Review of a minibinder against the small metal-binding protein of Methylomicrobium

The starting design was a 91-residue helical minibinder, modelled with its first and third helices lying against the small metal-binding protein of Methylomicrobium.

Starting design: SDYLKSYVDTAISNTDAAIDIVKANIDDPDKRPALEAQLAELEDVKSDLTDVRDKLDNGDDSNLQNLAITAATAARRAGRAAGLIALILAQ

Target: MTIKMINMLSGIMLGLGAVTVYAEENHLQQAVEHTMMAAKQTDGKAIAQHAQEALTHAVTADQHLDAGIKSLQEAVNQGNQNNGSAAQKAAQEASQHLTAAQ

The predicted pose of the binder on its target:
């Protein structure tokens, strides 16, 4: 099991590596960075612009995290039913969403 | 696993950054009650993430999928708090 899990995680990492490079948006990090920029501004229009960007990224991160958590729950359910192929697919989807949300 | 440890470390870093933003702005009396609510939420989020990190560091991965769900749920709370902080500051 340990060697098989390492090999499965390695395969997921390679596939998700290509996807995460192309979908590397870091929505949570961007939400925090724009929140920080809003906090540093004194011009109301600049504050609002950064707050809007922060909110857009926070909503996008929330949507990805909702989908990622649901896919993790599905991976657990499928694994508990000994459906390894379906569990692996759900884990791949979860990792994609969780990485994009960061 | 190495992925989950990295995910948790990143989530803690983002949570700490949001905490720092709140603390830097907490002196505004009109915004303070709302910022204090988000600070309390973020500190609870950091506690949950730190607990997951400690379990991973101690090799306690008997429920790795549940640890991942806990970490992702905490990250979701941090993201919602960051958005609310931005809204509070824009008022």
């Amino acid at each position: 099991m340990t060697i098989k899990m390492i090999n499965m995680l390695s395969g997921i990492m390679l596939g998700l590596g290509a996807v995460t490079v192309y979908a590397e948006e870091n929505h949570l990090q961007q939400a925090v960075e724009h929140t920080m920029m809003a906090a540093k501004q004194t011009d109301g229009k600049a504050i609002a612009q950064h707050a809007q960007e922060a909110l857009t990224h926070a909503v996008t991160a929330d949507q990805h995290l909702d989908a990622g958590i649901k896919s993790l729950q599905e991976a657990v359910n499928q694994g508990n039913q000994n459906n390894g192929s379906a569990a692996q697919k759900a884990a791949q989807e979860a990792s994609q969403h969780l990485t994009a949300a960061q | 696993s190495d992925y989950l440890k990295s995910y948790v470390d990143t989530a803690i870093s983002n949570t700490d950054a949001a905490i720092d933003i709140v603390k830097a702005n907490i002196d505004d009396p009109d915004k303070r009650p709302a910022l204090e609510a988000q600070l309390a939420e973020l500190e609870d989020v950091k506690s949950d993430l730190t607990d997951v990190r400690d379990k991973l560091d101690n090799g306690d991965d008997s429920n790795l999928q549940n640890l991942a769900i806990t970490a992702a749920t905490a990250a979701r709370r941090a993201g919602r708090a960051a958005g609310l902080i931005a809204l509070i500051l824009a008022q």

On the binder's first helix, Tyr7, Thr10 and Asn14 gathered around the target's terminal Gln102. The third helix ran along a largely nonpolar target surface, from Val76 to Ala39, and its Arg76 and Arg80 formed salt bridges in the target's acidic patch of Asp62 and Asp66. All structures and outcomes here come from computed predictions, not from measurements.

The first variant combined Gln65Phe, Ala75Gly and Gly83Phe, and the modelled interface deteriorated relative to the starting design, which served as the reference. Phe65 extended a contact with target Val76 to Leu72, Ala75 and Ala91. However, Gly75 kept little of alanine's contact with target Leu65, and Phe83 met target Leu55 while binder Leu87 lost it. Binder Arg80 also lost its salt bridge. These losses may have outweighed the gains.

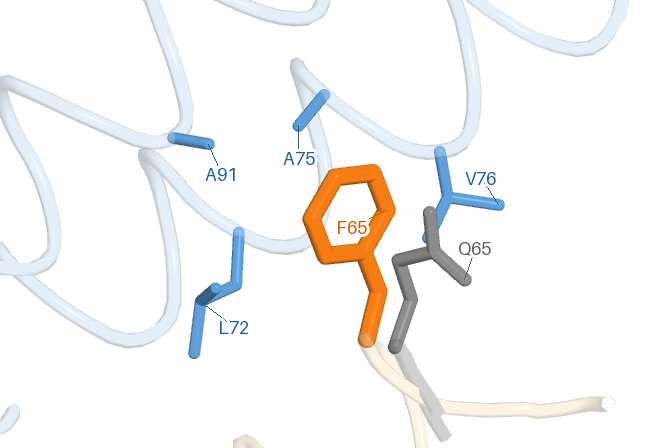
Gln65Phe, with the old side chain in gray, the new one in orange, and target Leu72, Ala75, Val76 and Ala91 in blue. These views use one predicted model apiece and draw its polar contacts as dashes; the text counts only contacts that most of the models share.

Tyr3Asp, Ala18Ser and Arg76Phe together were predicted to weaken binding greatly, and the binder could not be placed reliably. Tyr3 had touched target Met13 and hydrogen-bonded to Thr99, while Ala18 had only grazed target Val32. Phenylalanine cannot replace Arg76's salt bridges to both target aspartates, a plausible but unisolated cause.

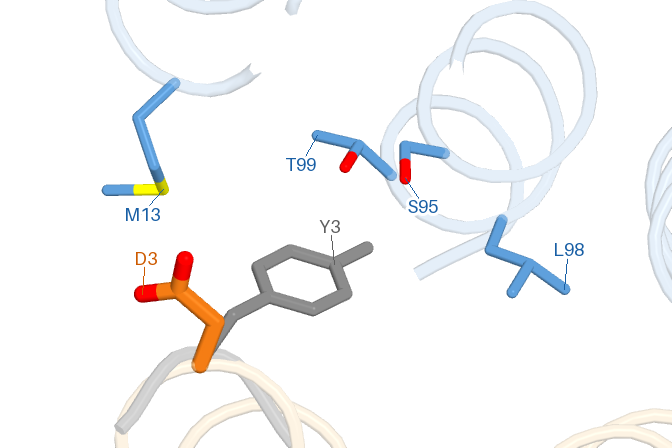
Tyr3Asp, laid onto the reference pose beside target Met13, Ser95, Leu98 and Thr99.

With Thr10Tyr and Ala34Asp, the predicted effect was strongly negative. Tyr10 kept threonine's contact with target Gln102 and added a hydrogen bond to target Gln29, but binder Asn14 lost its bond to the Gln102 backbone. The larger ring may have disturbed that arrangement. Position 34, on the binder's second helix, made no lasting target contact before or after, so any effect there was probably indirect.

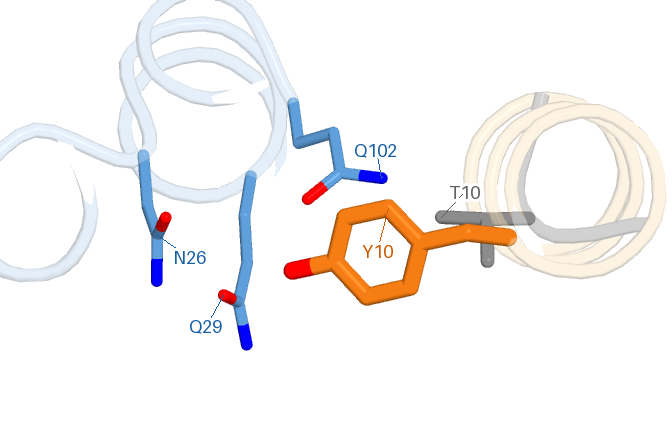
Thr10Tyr with target Asn26, Gln29 and Gln102.

Pairing Ala68Tyr with Ala86Val made the modelled interface deteriorate sharply, leaving no dependable pose. Ala68 had brushed target Leu72, and Ala86 had rested against target Thr35 and Ala51. Either larger side chain could have hindered the third helix's close approach, and valine is also less suited to a helix than alanine.

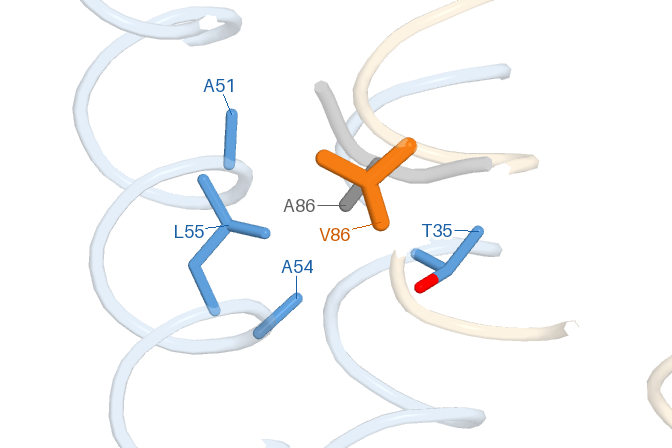
Ala86Val with target Thr35, Ala51, Ala54 and Leu55.

Thr10Gln with Arg76Asn was predicted to weaken binding substantially, and the binder's placement became uncertain. Thr10 had lain against target Gln102, while Arg76 had reached across target Leu65 to both aspartates. Asparagine is short and neutral, so it probably could not do arginine's job, although Gln10 may have contributed.

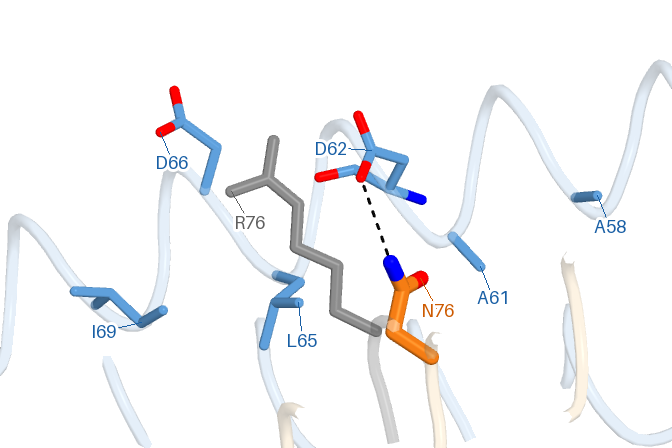
Arg76Asn with target Asp62, Leu65, Asp66 and Ile69.

Tyr3Met, Asn14Ile and Ile69Tyr had a large negative predicted effect, and no trustworthy complex emerged. The first two substitutions removed side chains able to hydrogen-bond to target Thr99 and the Gln102 backbone. The third put a bulky ring where isoleucine had met target Leu72. Any of these could have mattered.

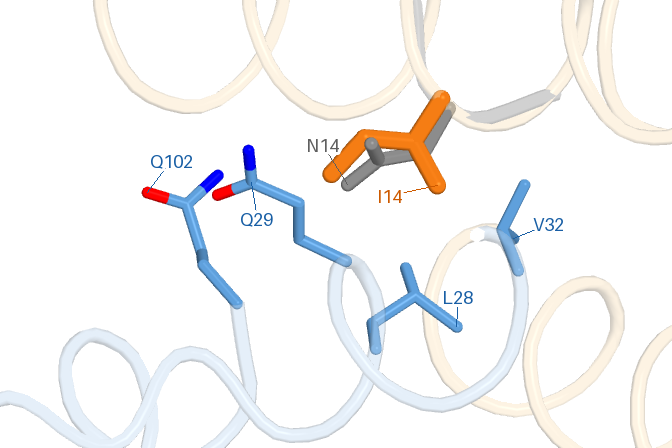
Asn14Ile, overlaid on the reference pose near target Leu28, Gln29, Val32 and Gln102.

When Gln65Phe was paired with Ala86Ser, the modelled interface improved greatly. Where glutamine had met only target Val76, the ring also reached Ser10, Leu14, Ala75 and Ala91, a mostly nonpolar group suited to phenylalanine. Ser86 kept alanine's contacts with target Thr35 and Ala51. Elsewhere, binder Ser62 gained a backbone hydrogen bond to target Asn7. Phe65 seems the likelier contributor, which would mean its companions in the first variant masked a benefit, but it was never tested alone. This variant became the reference, carrying both substitutions forward.

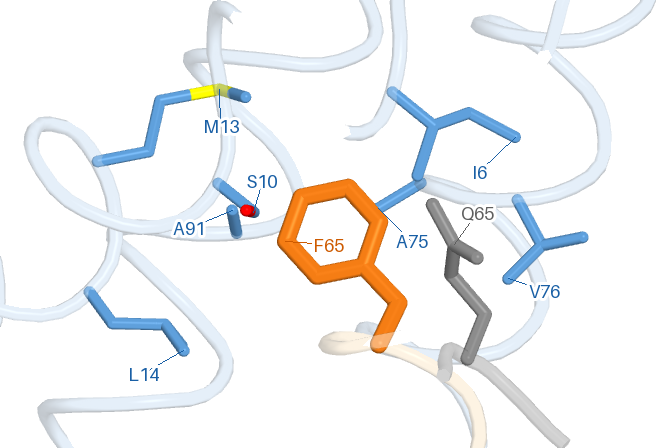
Gln65Phe with target Ser10, Leu14, Ala75, Val76 and Ala91.

On that background, Ser62Gln, Phe65His and Gly83Trp were predicted to weaken binding markedly. The pose was too uncertain for contacts to be read. Histidine made position 65 more polar, Gln62 altered the loop that had bonded to target Asn7, and tryptophan may have been too large for the space glycine left beside target Leu55 and Ala58.

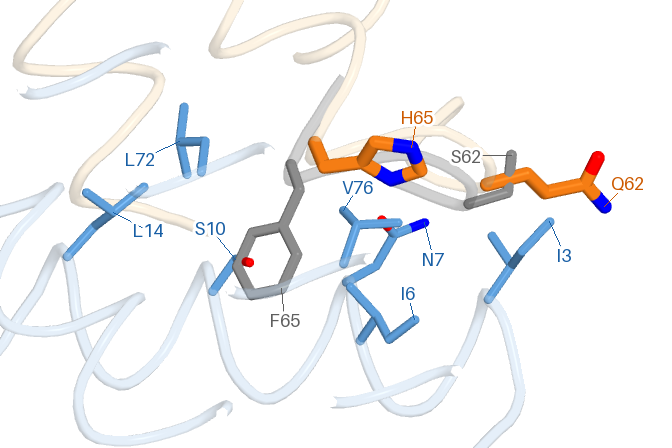
Phe65His and Ser62Gln with target Asn7, Ser10, Leu14, Leu72 and Val76.

The predicted effect of Phe65Leu, Ile69Leu and Thr73Ser was strongly negative. Leu65 touched target Ile6, Leu72 and Val76 and made a backbone hydrogen bond to Asn7, but gave up Ser10, Leu14, Ala75 and Ala91. Leu69 kept target Leu72 and lost Gln73, while position 73 of the binder still only skimmed target Ile69. Both leucines preserved hydrophobicity, suggesting that shape and reach also mattered here.

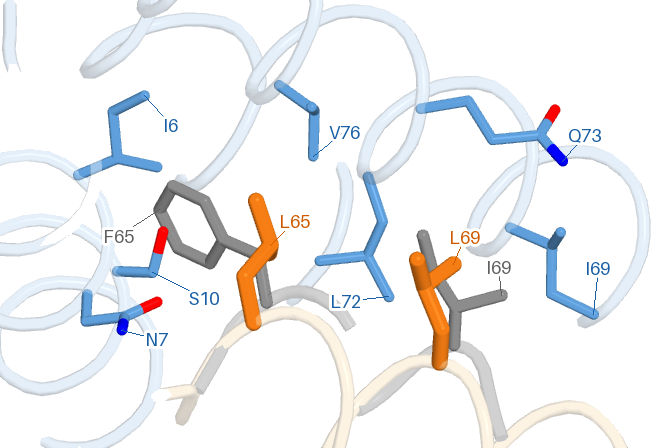
Phe65Leu and Ile69Leu with target Ile6, Asn7, Leu72, Gln73 and Val76.

After Tyr7Leu, Ala17Ile and Ala75Tyr, the modelled interface deteriorated severely. Leu7 still lay against target Leu98 and Gln102 but lacked the backbone hydrogen bond to Gln102. Ile17 made firmer contact with target Val32, and Tyr75 left target Leu65 for Leu28 and Gln102, bonding to the latter's backbone. Binder Ser62 lost its bond to target Asn7. The new contacts apparently did not compensate for the old ones.

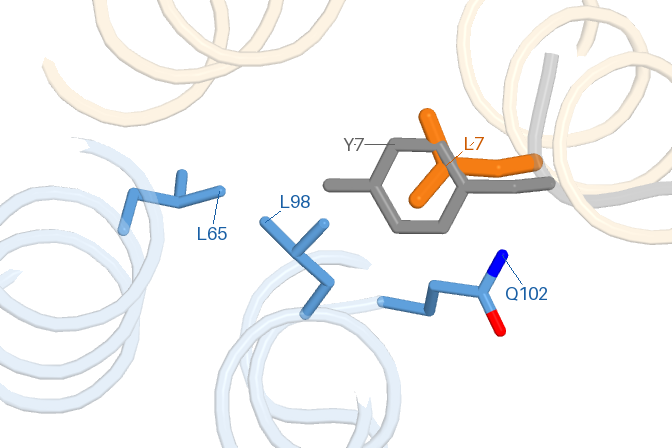
Tyr7Leu with target Leu65, Leu98 and Gln102.

A variant carrying Asn25His, Arg76Glu and Arg80Phe was predicted to bind far more weakly and had no well-defined placement. Asn25 had scarcely reached target Ala39, so the arginines are the likelier explanation. Both salt-bridging side chains were removed, and Glu76 would be expected to repel target Asp62 and Asp66.

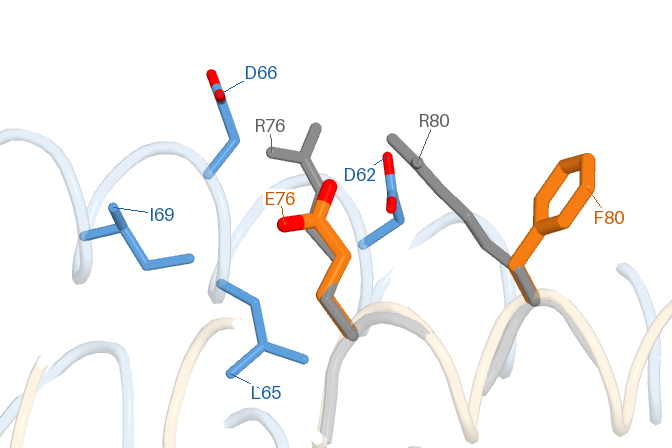
Arg76Glu and Arg80Phe, laid onto the reference pose beside target Asp62, Leu65, Asp66 and Ile69.

With Ala18Gly and Ala78Arg, the modelled interface deteriorated greatly, and the binder had no reliable position. The two alanines had made only glancing contact with target Val32 and Leu28, respectively, so lost contacts explain little. Glycine may have destabilized the first helix, or the long, charged arginine may have fitted poorly beside the target leucine.

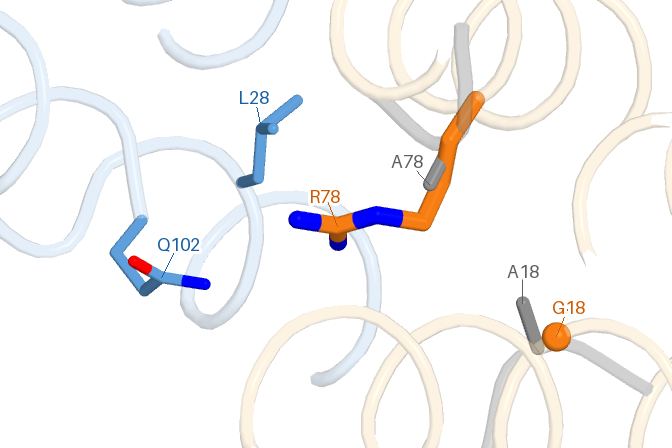
Ala78Arg and Ala18Gly with target Leu28 and Gln102.

Tyr7Phe, Asn25Lys and Leu87Met together were predicted to strengthen binding. Phe7 kept tyrosine's contacts, including the backbone hydrogen bond, and added target Leu65, suggesting that this leucine-lined site did not need the hydroxyl. The longer Lys25 settled against target Ala39, and Met87 retained leucine's contact with target Leu55. Binder Tyr3 and Ala11 gained hydrogen bonds involving backbone atoms, to target Thr99 and Gln102 respectively, although contacts with target Ser10 and Leu14 were lost. All three substitutions passed into the new reference, with their individual contributions unresolved.

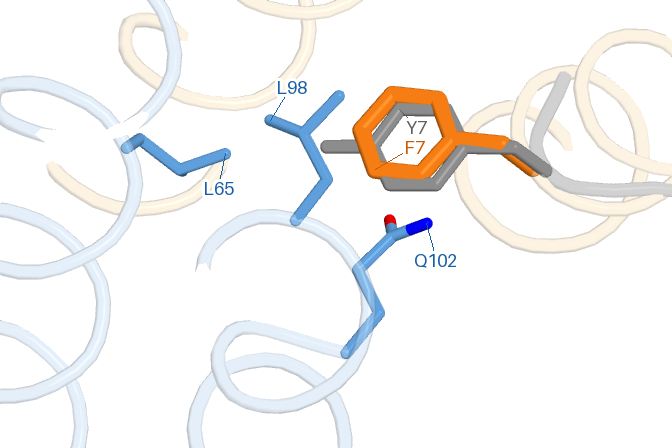
Tyr7Phe with target Leu65, Leu98 and Gln102.

Ser86Met with Ala90Arg had a negative predicted effect. Met86 added target Ala38, Ala54 and Leu55 to serine's contacts, and Arg90 pressed against target Ala51, which alanine had only grazed. Yet binder Ala82 and Ile85 lost interactions with target Thr35, and Phe7 lost target Leu65. The added bulk may have shifted the third helix.

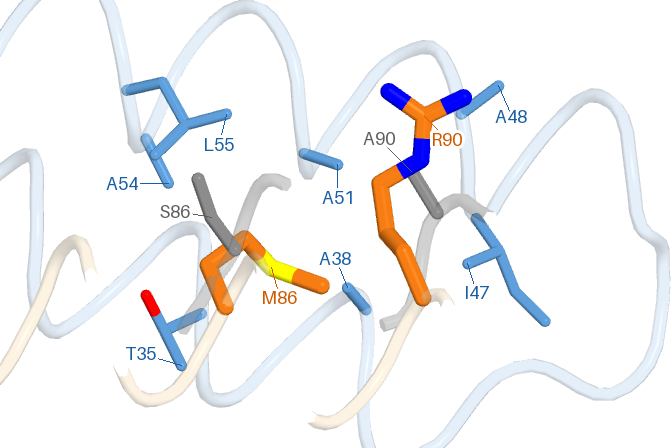
Ser86Met and Ala90Arg with target Thr35, Ala38, Ala51, Ala54 and Leu55.

Ala11Asn, Phe65Gln and Ala68Ser were predicted to weaken binding. Asn11 lacked alanine's backbone hydrogen bond to target Gln102, and Phe7 lost its own. Gln65 kept target Val76 but gave up Leu72, Ala75 and Ala91, while Ser68 stayed against target Leu72. The losses on either helix could account for the result.

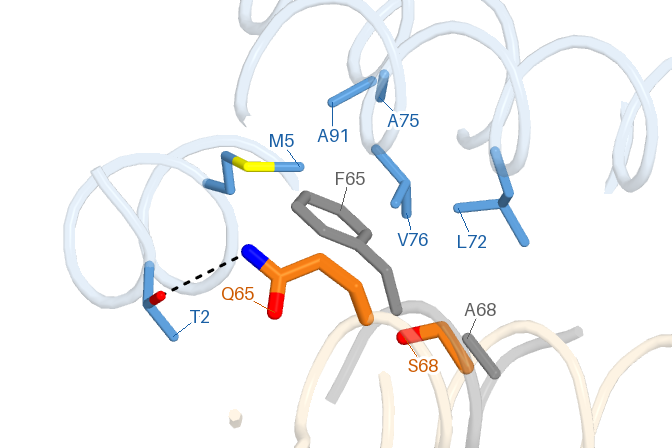
Phe65Gln and Ala68Ser with target Leu72, Ala75, Val76 and Ala91.

When Ala11Asn was combined with Lys25Asn, the modelled interface deteriorated. Binder positions 7 and 11 again lost their backbone hydrogen bonds to target Gln102, and the shorter Asn25 hardly reached target Ala39. The repeated pattern suggests that asparagine at position 11 disturbed the fit around the target's terminus.

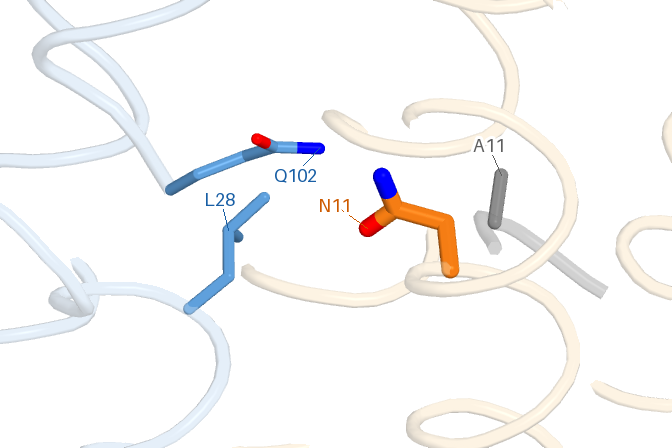
Ala11Asn with target Leu28 and Gln102.

For Phe7Ala, Gly83Ala and Leu89Ile, the predicted effect was strongly negative. Ala7 lost target Leu65 and Leu98 and only brushed Gln102, and binder Tyr3, Thr10 and Ala11 also lost interactions near the target's terminus. Ala83 met target Leu55 more closely, and Ile89 added target Ala38 to Ala39, so removal of the ring seems the likeliest cause.

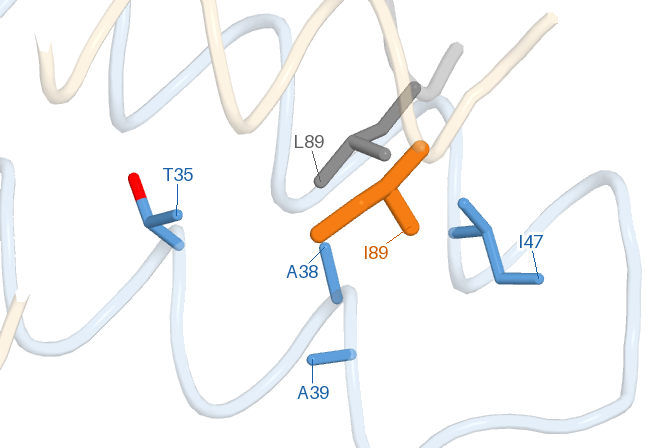
Leu89Ile with target Thr35, Ala38, Ala39 and Ile47.

The best design overall carried Tyr7Phe, Asn25Lys, Gln65Phe, Ala86Ser and Leu87Met. Its interface was modelled with confidence and was greatly improved over the start.

Final design: SDYLKSFVDTAISNTDAAIDIVKAKIDDPDKRPALEAQLAELEDVKSDLTDVRDKLDNGDDSNLFNLAITAATAARRAGRAAGLISMILAQ

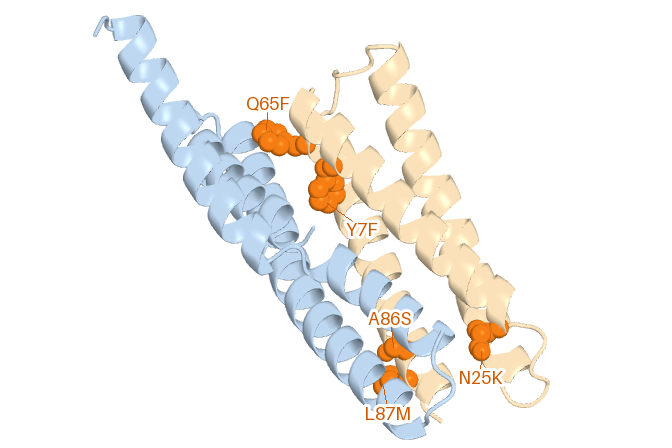
The final complex, with the target in pale blue, the binder in pale orange, and side chains that differ from the start as orange spheres.

Although no substitution was tested alone, the predictions favor a binder with two aromatic anchors: Phe7 against target Leu65, Leu98 and Gln102, and Phe65 against target Leu72, Ala75, Val76 and Ala91. They also favor keeping Arg76 and Arg80 opposite the target's acidic patch, and Tyr3, Thr10, Ala11 and Asn14 around its terminus. Medium-sized nonpolar side chains suited binder positions 21, 69, 85, 87 and 89, small ones suited 68, 75, 78, 83 and 86, and lysine at 25 reached target Ala39. The predictions argue against removing either ring, replacing the arginines with neutral or acidic residues, or adding bulk where the third helix lies close to the target, even when that bulk makes new contacts.